# A nanobody against a DUF3168 domain protein

The target was a DUF3168 domain-containing protein from the Brucella/Ochrobactrum group, and the sequence used may be one domain of it. Its binding site lay mostly on β-strands, where aromatic and aliphatic side chains mix with charged ones.

Target sequence: MASLSNSLQVAVYNRLLAFTPLTDIVGSGVYDMSTLEAAYPYVTLGDEYNFQDDVTCKKSYRVYFQVDGWSDHRGYKEVKEIAQAVNDALHEYPLDVAGYRLISLSRIKTEYIRQPDGILSHSVSDFLAYIEAL

Starting nanobody (VHH): QVQLVESGGGLVQAGGSLRLSCAASGSVSRILDAGWYRQAPGKQREVVATSTAGGITDYADSVKGRFTISRDNDKNTVDLQMNNLKPEDTADYYCRADILGEDRSVAEYWGQGTQVTVSS

Here is the predicted structure of the unmutated complex.
Amino acid sequence: MASLSNSLQVAVYNRLLAFTPLTDIVGSGVYDMSTLEAAYPYVTLGDEYNFQDDVTCKKSYRVYFQVDGWSDHRGYKEVKEIAQAVNDALHEYPLDVAGYRLISLSRIKTEYIRQPDGILSHSVSDFLAYIEAL
Amino acid sequence: QVQLVESGGGLVQAGGSLRLSCAASGSVSRILDAGWYRQAPGKQREVVATSTAGGITDYADSVKGRFTISRDNDKNTVDLQMNNLKPEDTADYYCRADILGEDRSVAEYWGQGTQVTVSS
């Protein structure tokens, strides 16, 4: 039985891989966790926080999740392009979340982080999904 | 450590106004989804107003047109302006917020509550 978390992750993963402006940058490099041998640039699906609405009888959820961009290009240009493509792919997009009804999906915040070595660039985009069980 | 602190409650005459404030303090990067809830004696807690991280607000039917939720992301506050108060608005009012911490984790918090009493 697919959980909300698994169904949402699959939907996000499939959407990102289907979004040409992103895949023109990262190719098939969309992963559900960092791998030791992932080639830059790439995107990872990060932490997820799931809350059930406890004041209604309906099974509805607020799901916060992160999508990270990674680039070894000097400067922030490539990682900003990755983050923009991720936002364009997901913001207000009607994901097909198996077993659930997506009410809304929006980007909350994007941050850019330079790694200590000064070579790697990292973006963290936070999203909020409102979801109901079917 | 994050804490939500409500203020602004008290005794008011029917038809009057109050402004409740909920301040998030501690290791707070941003208030995400937040809302005001209330519980009258002997009744279940009910939603009064909500504000999503994306800026969408929603209200219980019983307060539409009288109450306004607003937020200040720079001050990490979520306020409830309550106008044209009625005796049935008498309740303990609670702030709830999903908080993005400075460590980028997300957790839900509730405030301690503030009492609103509306006299006829």

All structures and binding effects here were model predictions, and experiments might show something different. Residues are numbered sequentially along each chain, not by an antibody scheme. Each trial made replacements in the nanobody's parent sequence, the best design up to that point.

## CDR1 and CDR3 across the strands

In trial 1, S105A in CDR3 was predicted to be harmless, and the parent sequence was kept. Serine and alanine both rested against target Y49, suggesting that this contact did not need the hydroxyl.

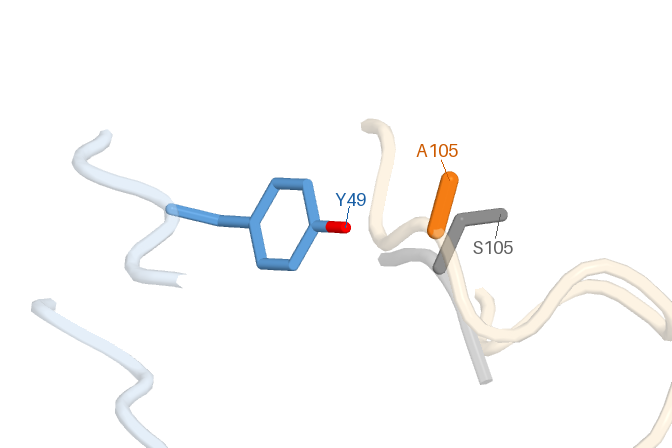
S105A beside target Y49, with the old side chain in gray, the new one in orange and target residues in blue. Dashes in these pictures mark polar contacts in a single prediction; the text counts only contacts that most of the models share.

Trial 2 combined S29Q in CDR1 with L100F and A107L in CDR3, and ranked lower. The original residues had only grazed the target: S29 at K109, L100 at K109 and D126, and A107 at F51. With larger side chains at all three positions, the nanobody could not be placed reliably, and no single cause could be identified.

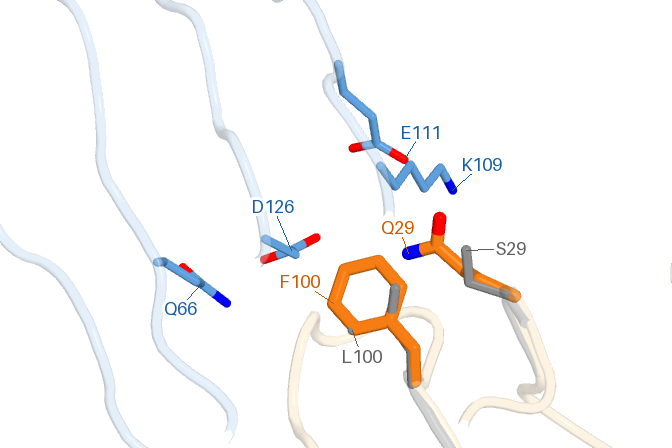
S29Q and L100F laid onto the parent's pose, with target Q66, K109, E111 and D126.

The S29I, L100Y and V106I set of trial 3 was expected to reduce affinity. Besides the two peripheral positions, it changed V106, which had sat against the target's aromatic patch of Y49, F51 and Y64. The binding geometry became uncertain. As in trial 2, an aromatic ring at position 100 may have been a poor match for the charged target residues nearby, but it was never tried alone.

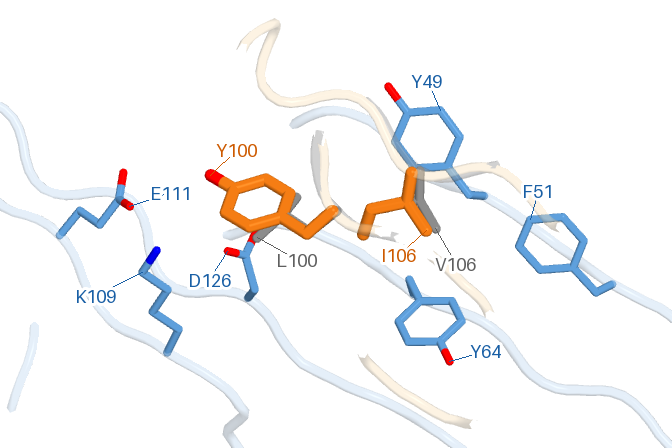
V106I and L100Y laid onto the parent's pose, with target Y49, F51, Y64, K109, E111 and D126.

D33H, alone in CDR1 in trial 4, was predicted to be harmful. The aspartate had lain against target R62, with a backbone hydrogen bond to target Y64 and a hydrogen bond to target Y130. Histidine gave no dependable pose, plausibly because it is bulkier and lacks the negative charge that suits a neighboring arginine.

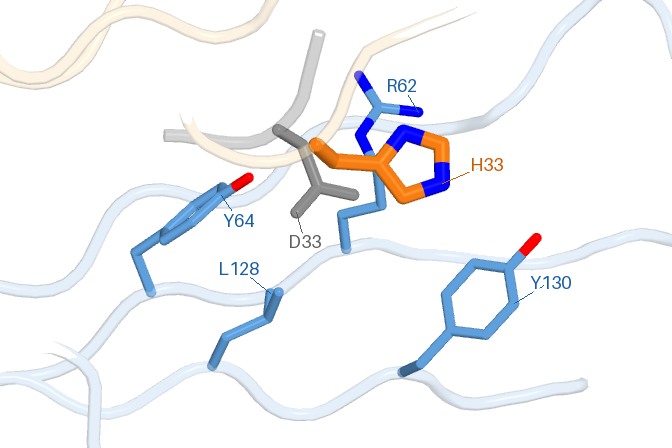
D33H with target R62, Y64, L128 and Y130.

Trial 5 paired L32Y in CDR1 with V106A and ranked below the parent sequence. L32 had nestled against target Y64 and I108, while V106 covered the aromatic patch. Enlarging one nonpolar contact while shrinking the other left the docking unresolved, and either could have contributed.

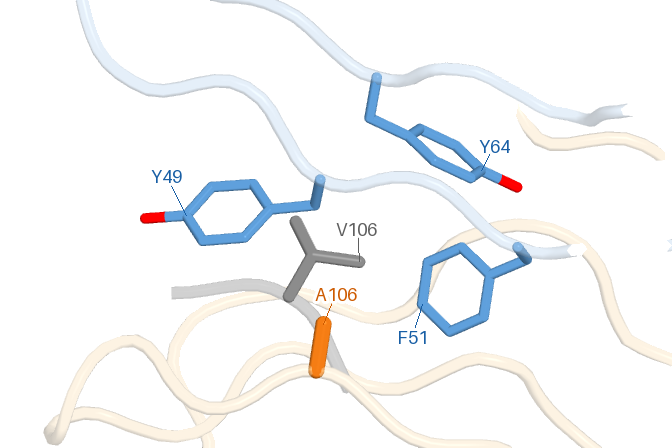
V106A with target Y49, F51 and Y64.

In trial 6, S29R with D33G was expected to reduce affinity, and no trustworthy complex emerged. Glycine removed the carboxylate beside target R62 and Y130, while arginine put a positive charge where serine had skimmed target K109. The result agreed with D33H in favoring aspartate, though it did not isolate that position.

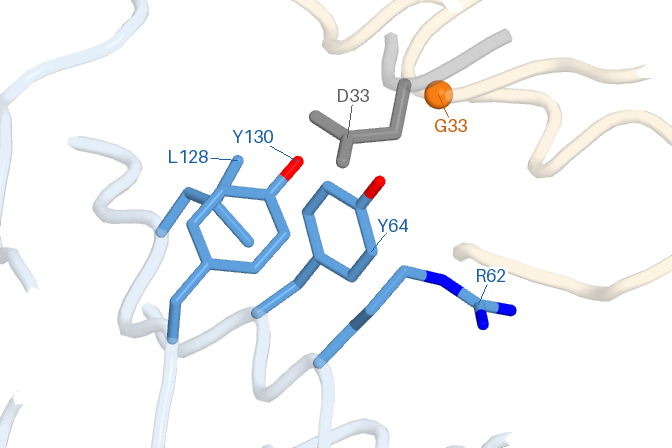
D33G with target R62, Y64, L128 and Y130.

## CDR3 and its neighbors along the aromatic patch

E108R in CDR3, tested in trial 7, was predicted to be harmful. The binder's glutamate had leaned on target F51 and formed a salt bridge with target R62. Reversing the charge probably turned attraction into repulsion, and the pose could no longer be defined.

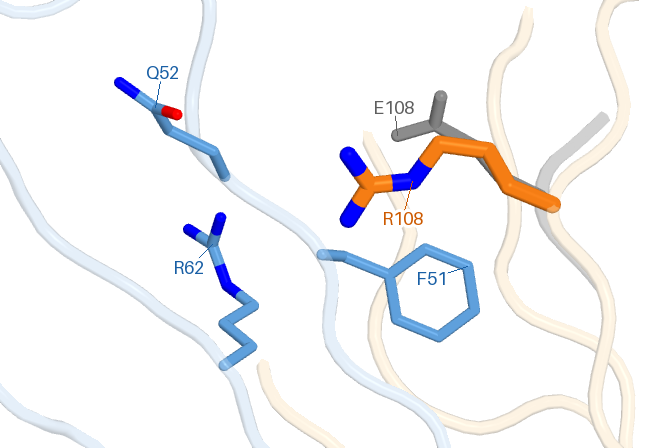
E108R with target F51, Q52 and R62.

Trial 8 brought together R30Y in CDR1, L100R and V106A, and ranked about level with the parent sequence, which was retained. R30 had hydrogen-bonded to the backbone of target I108, whereas Y30 lay against target K109 and hydrogen-bonded to target D126. R100 formed a salt bridge with D126, which leucine had only brushed. A106 kept target Y49 but lost F51 and Y64, so polar gains may have offset lost packing.

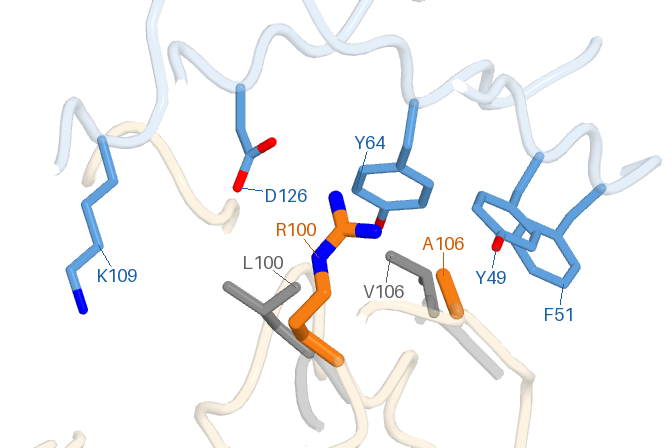
V106A and L100R with target Y49, F51, Y64, K109 and D126.

R30Y, V106A and A107E together ranked lower in trial 9, with no reliable placement. Compared with trial 8, this variant lacked R100 and carried an acid where A107 had lightly touched target F51. Either difference could have mattered.

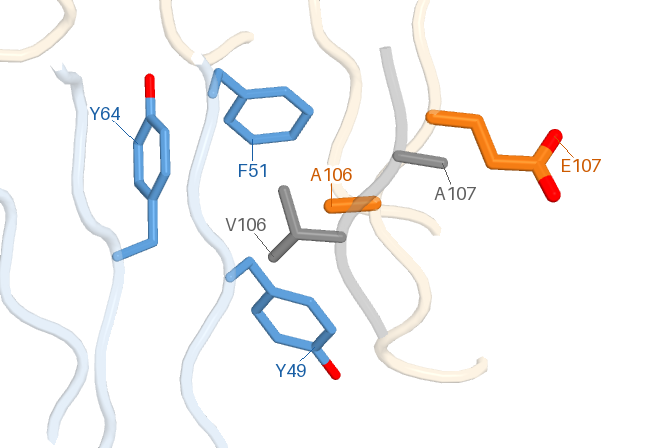
V106A and A107E with target Y49, F51 and Y64.

In trial 10, L100R with V106I was expected to enhance affinity greatly, and the variant became the parent sequence. R100 again formed a salt bridge with target D126, and this time isoleucine preserved contact with target Y49, F51 and Y64. The new charge pair on an intact hydrophobic contact was a plausible explanation.

There were apparent costs elsewhere. Binder R30 lost its hydrogen bond to the target I108 backbone and came near the like charge of target K109, and binder R104 lost its contact with target V124.

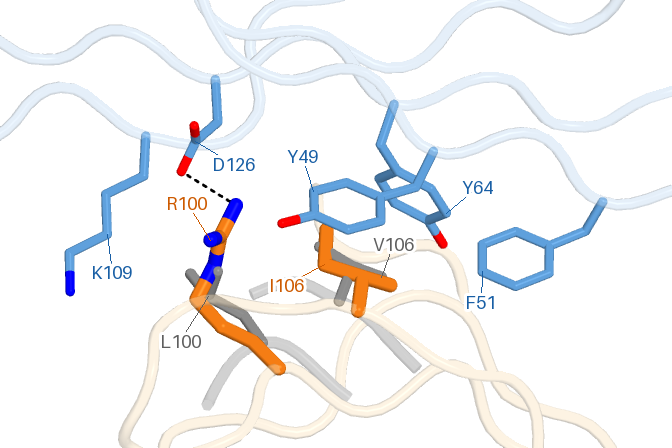
V106I and L100R with target Y49, F51, Y64, K109 and D126.

## CDR3 and CDR2 around the center of the site

R96H in CDR3 was predicted to be helpful in trial 11 and was carried forward. Binder R96 had held a positive charge close to target R62, whereas histidine made only marginal contact. Since histidine is mostly neutral at physiological pH, the gain probably came from relieving repulsion.

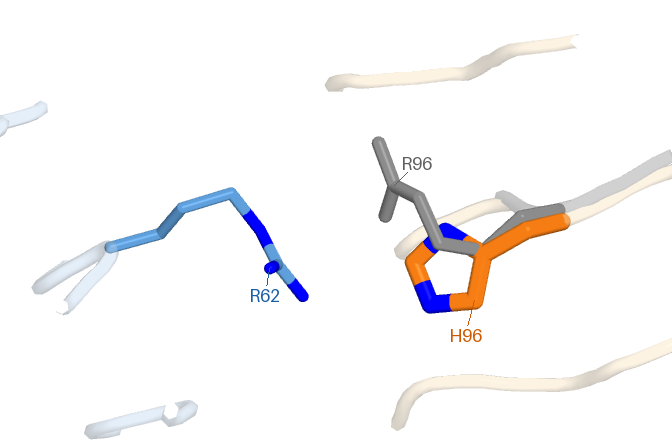
R96H with target R62.

Trial 12 tested S105A on the updated parent sequence, and the ranking was essentially unchanged. Alanine again met target Y49 as serine had, and the replacement was not adopted.

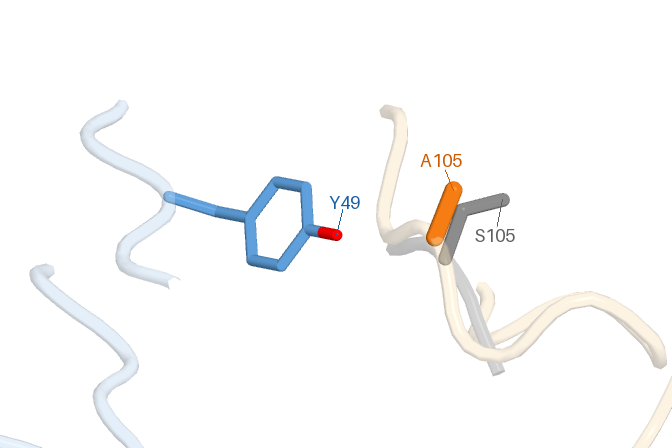
S105A with target Y49.

A53N in CDR2 was predicted to be harmless in trial 13, and the parent sequence stayed. Alanine had fitted against target I108, but the more polar asparagine hardly reached it, and binder R30 also lost its packing against target K109. Neither contact seemed to contribute much.

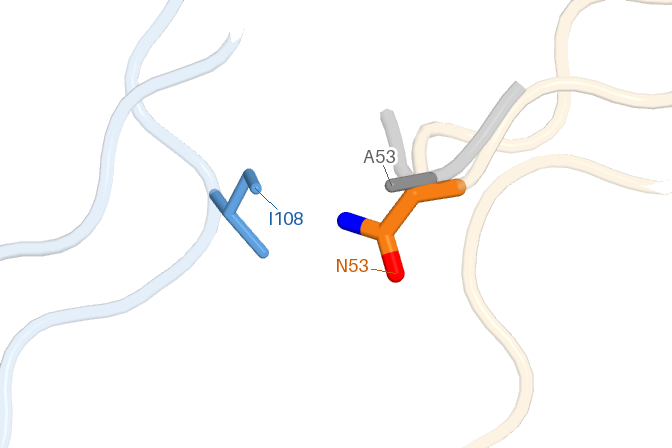
A53N with target I108.

## The charged contacts and the adjoining aromatic patch

Trial 14 made the reversion R100L, which was expected to reduce affinity sharply. The salt bridge with target D126 gave way to a glancing leucine contact. This single replacement isolated the value of R100 and suggested that it had supplied much of the gain in trial 10.

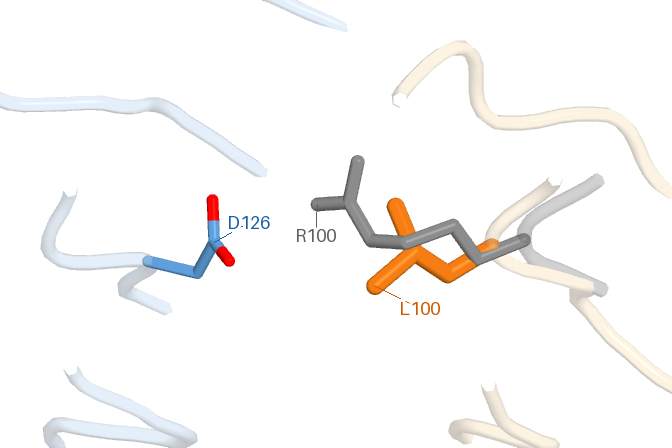
R100L with target D126.

In trial 15, T52S in CDR2 with I106K ranked far lower and produced no credible pose. T52 had by then been only in slight contact with target Y130, whereas I106 had covered target Y49, F51 and Y64. A charged lysine on that aromatic surface was the likelier cause, although the two were not separated.

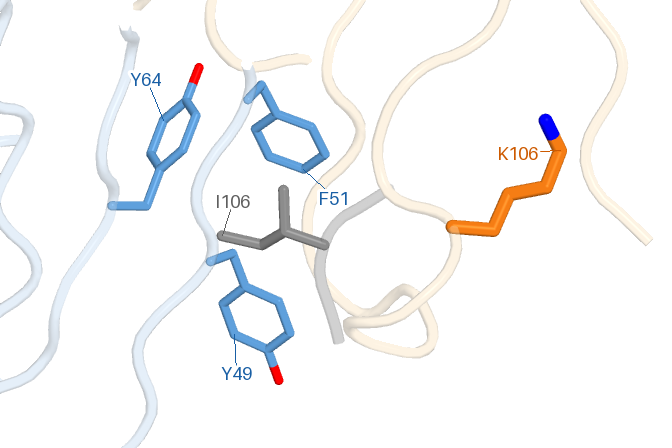
I106K laid onto the parent's pose, with target Y49, F51 and Y64.

Trial 16 combined R30S, S105A and I106V, was predicted to be helpful, and supplied the next parent sequence. R30 had pressed against the like-charged target K109, while serine made no persistent target contact. A105 still met target Y49, and valine reached the same aromatic residues as isoleucine. With S105A neutral in both solo trials, relief of repulsion at position 30 was a reasonable inference, but the return to valine could also have contributed.

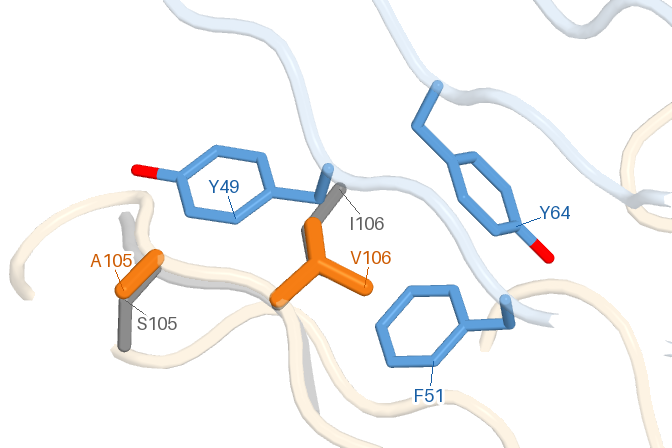
I106V and S105A with target Y49, F51 and Y64.

E108L, in trial 17, ranked lower and was not kept. Leucine maintained the contact with target F51 but lost the salt bridge to target R62. Binder D33 gained a salt bridge with R62, apparently without making up the loss. Together with E108R, this suggested that the position needed its negative charge as well as its packing.

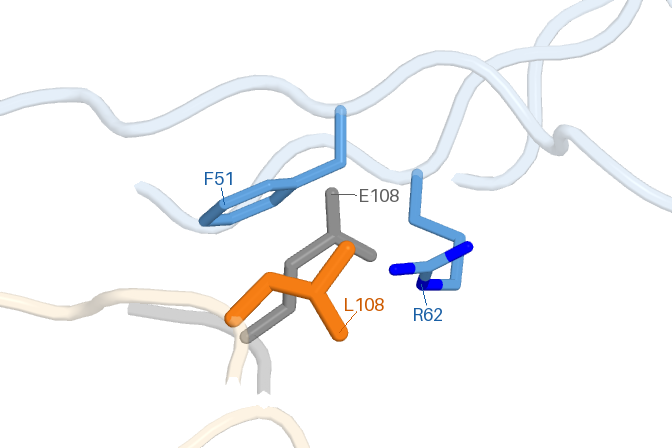
E108L with target F51 and R62.

## The whole interface

The best design came from trial 16. It differed from the start by R30S, R96H, L100R and S105A, ranked far higher, and had a confidently predicted interface.

Final sequence: QVQLVESGGGLVQAGGSLRLSCAASGSVSSILDAGWYRQAPGKQREVVATSTAGGITDYADSVKGRFTISRDNDKNTVDLQMNNLKPEDTADYYCHADIRGEDRAVAEYWGQGTQVTVSS

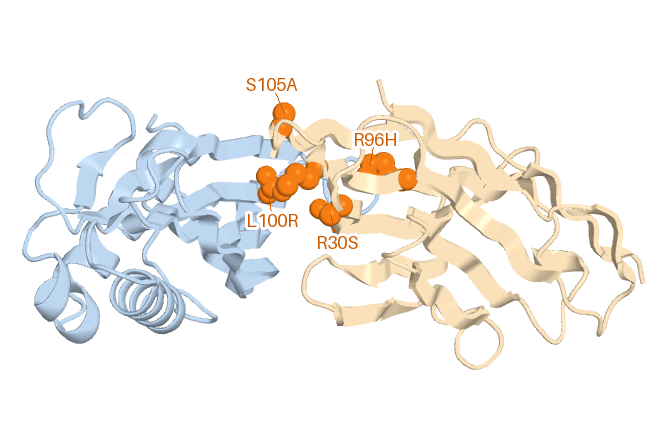
The final complex, with the target in pale blue, the binder in pale orange and the side chains that differ from the start as orange spheres.

The predictions favored matching charges at two target residues. Target D126 called for arginine at binder position 100, and in the final model it also paired with binder R104, which hydrogen-bonded to target Q66. Target R62 favored acidic neighbors: binder E108 and D98 formed salt bridges with it, and D33 lay against it while hydrogen-bonding to target Y130. D98 also hydrogen-bonded to target Y64, though neither D98 nor R104 was varied.

The target's Y49, F51 and Y64 patch was best served by a branched hydrophobic residue, valine or isoleucine, at binder position 106, with serine or alanine acceptable at 105. Binder L32 against target Y64 and I108, and framework Y37 against target loop residue V55, added nonpolar contact, while position 53 tolerated alanine or asparagine.

The predictions argued against arginine at binder positions 96 and 108 near target R62, and against giving up D33, E108 or R100. On weaker evidence from combined replacements, they also disfavored a positive charge beside target K109 at position 30, an aromatic ring at 100, and alanine or lysine at 106.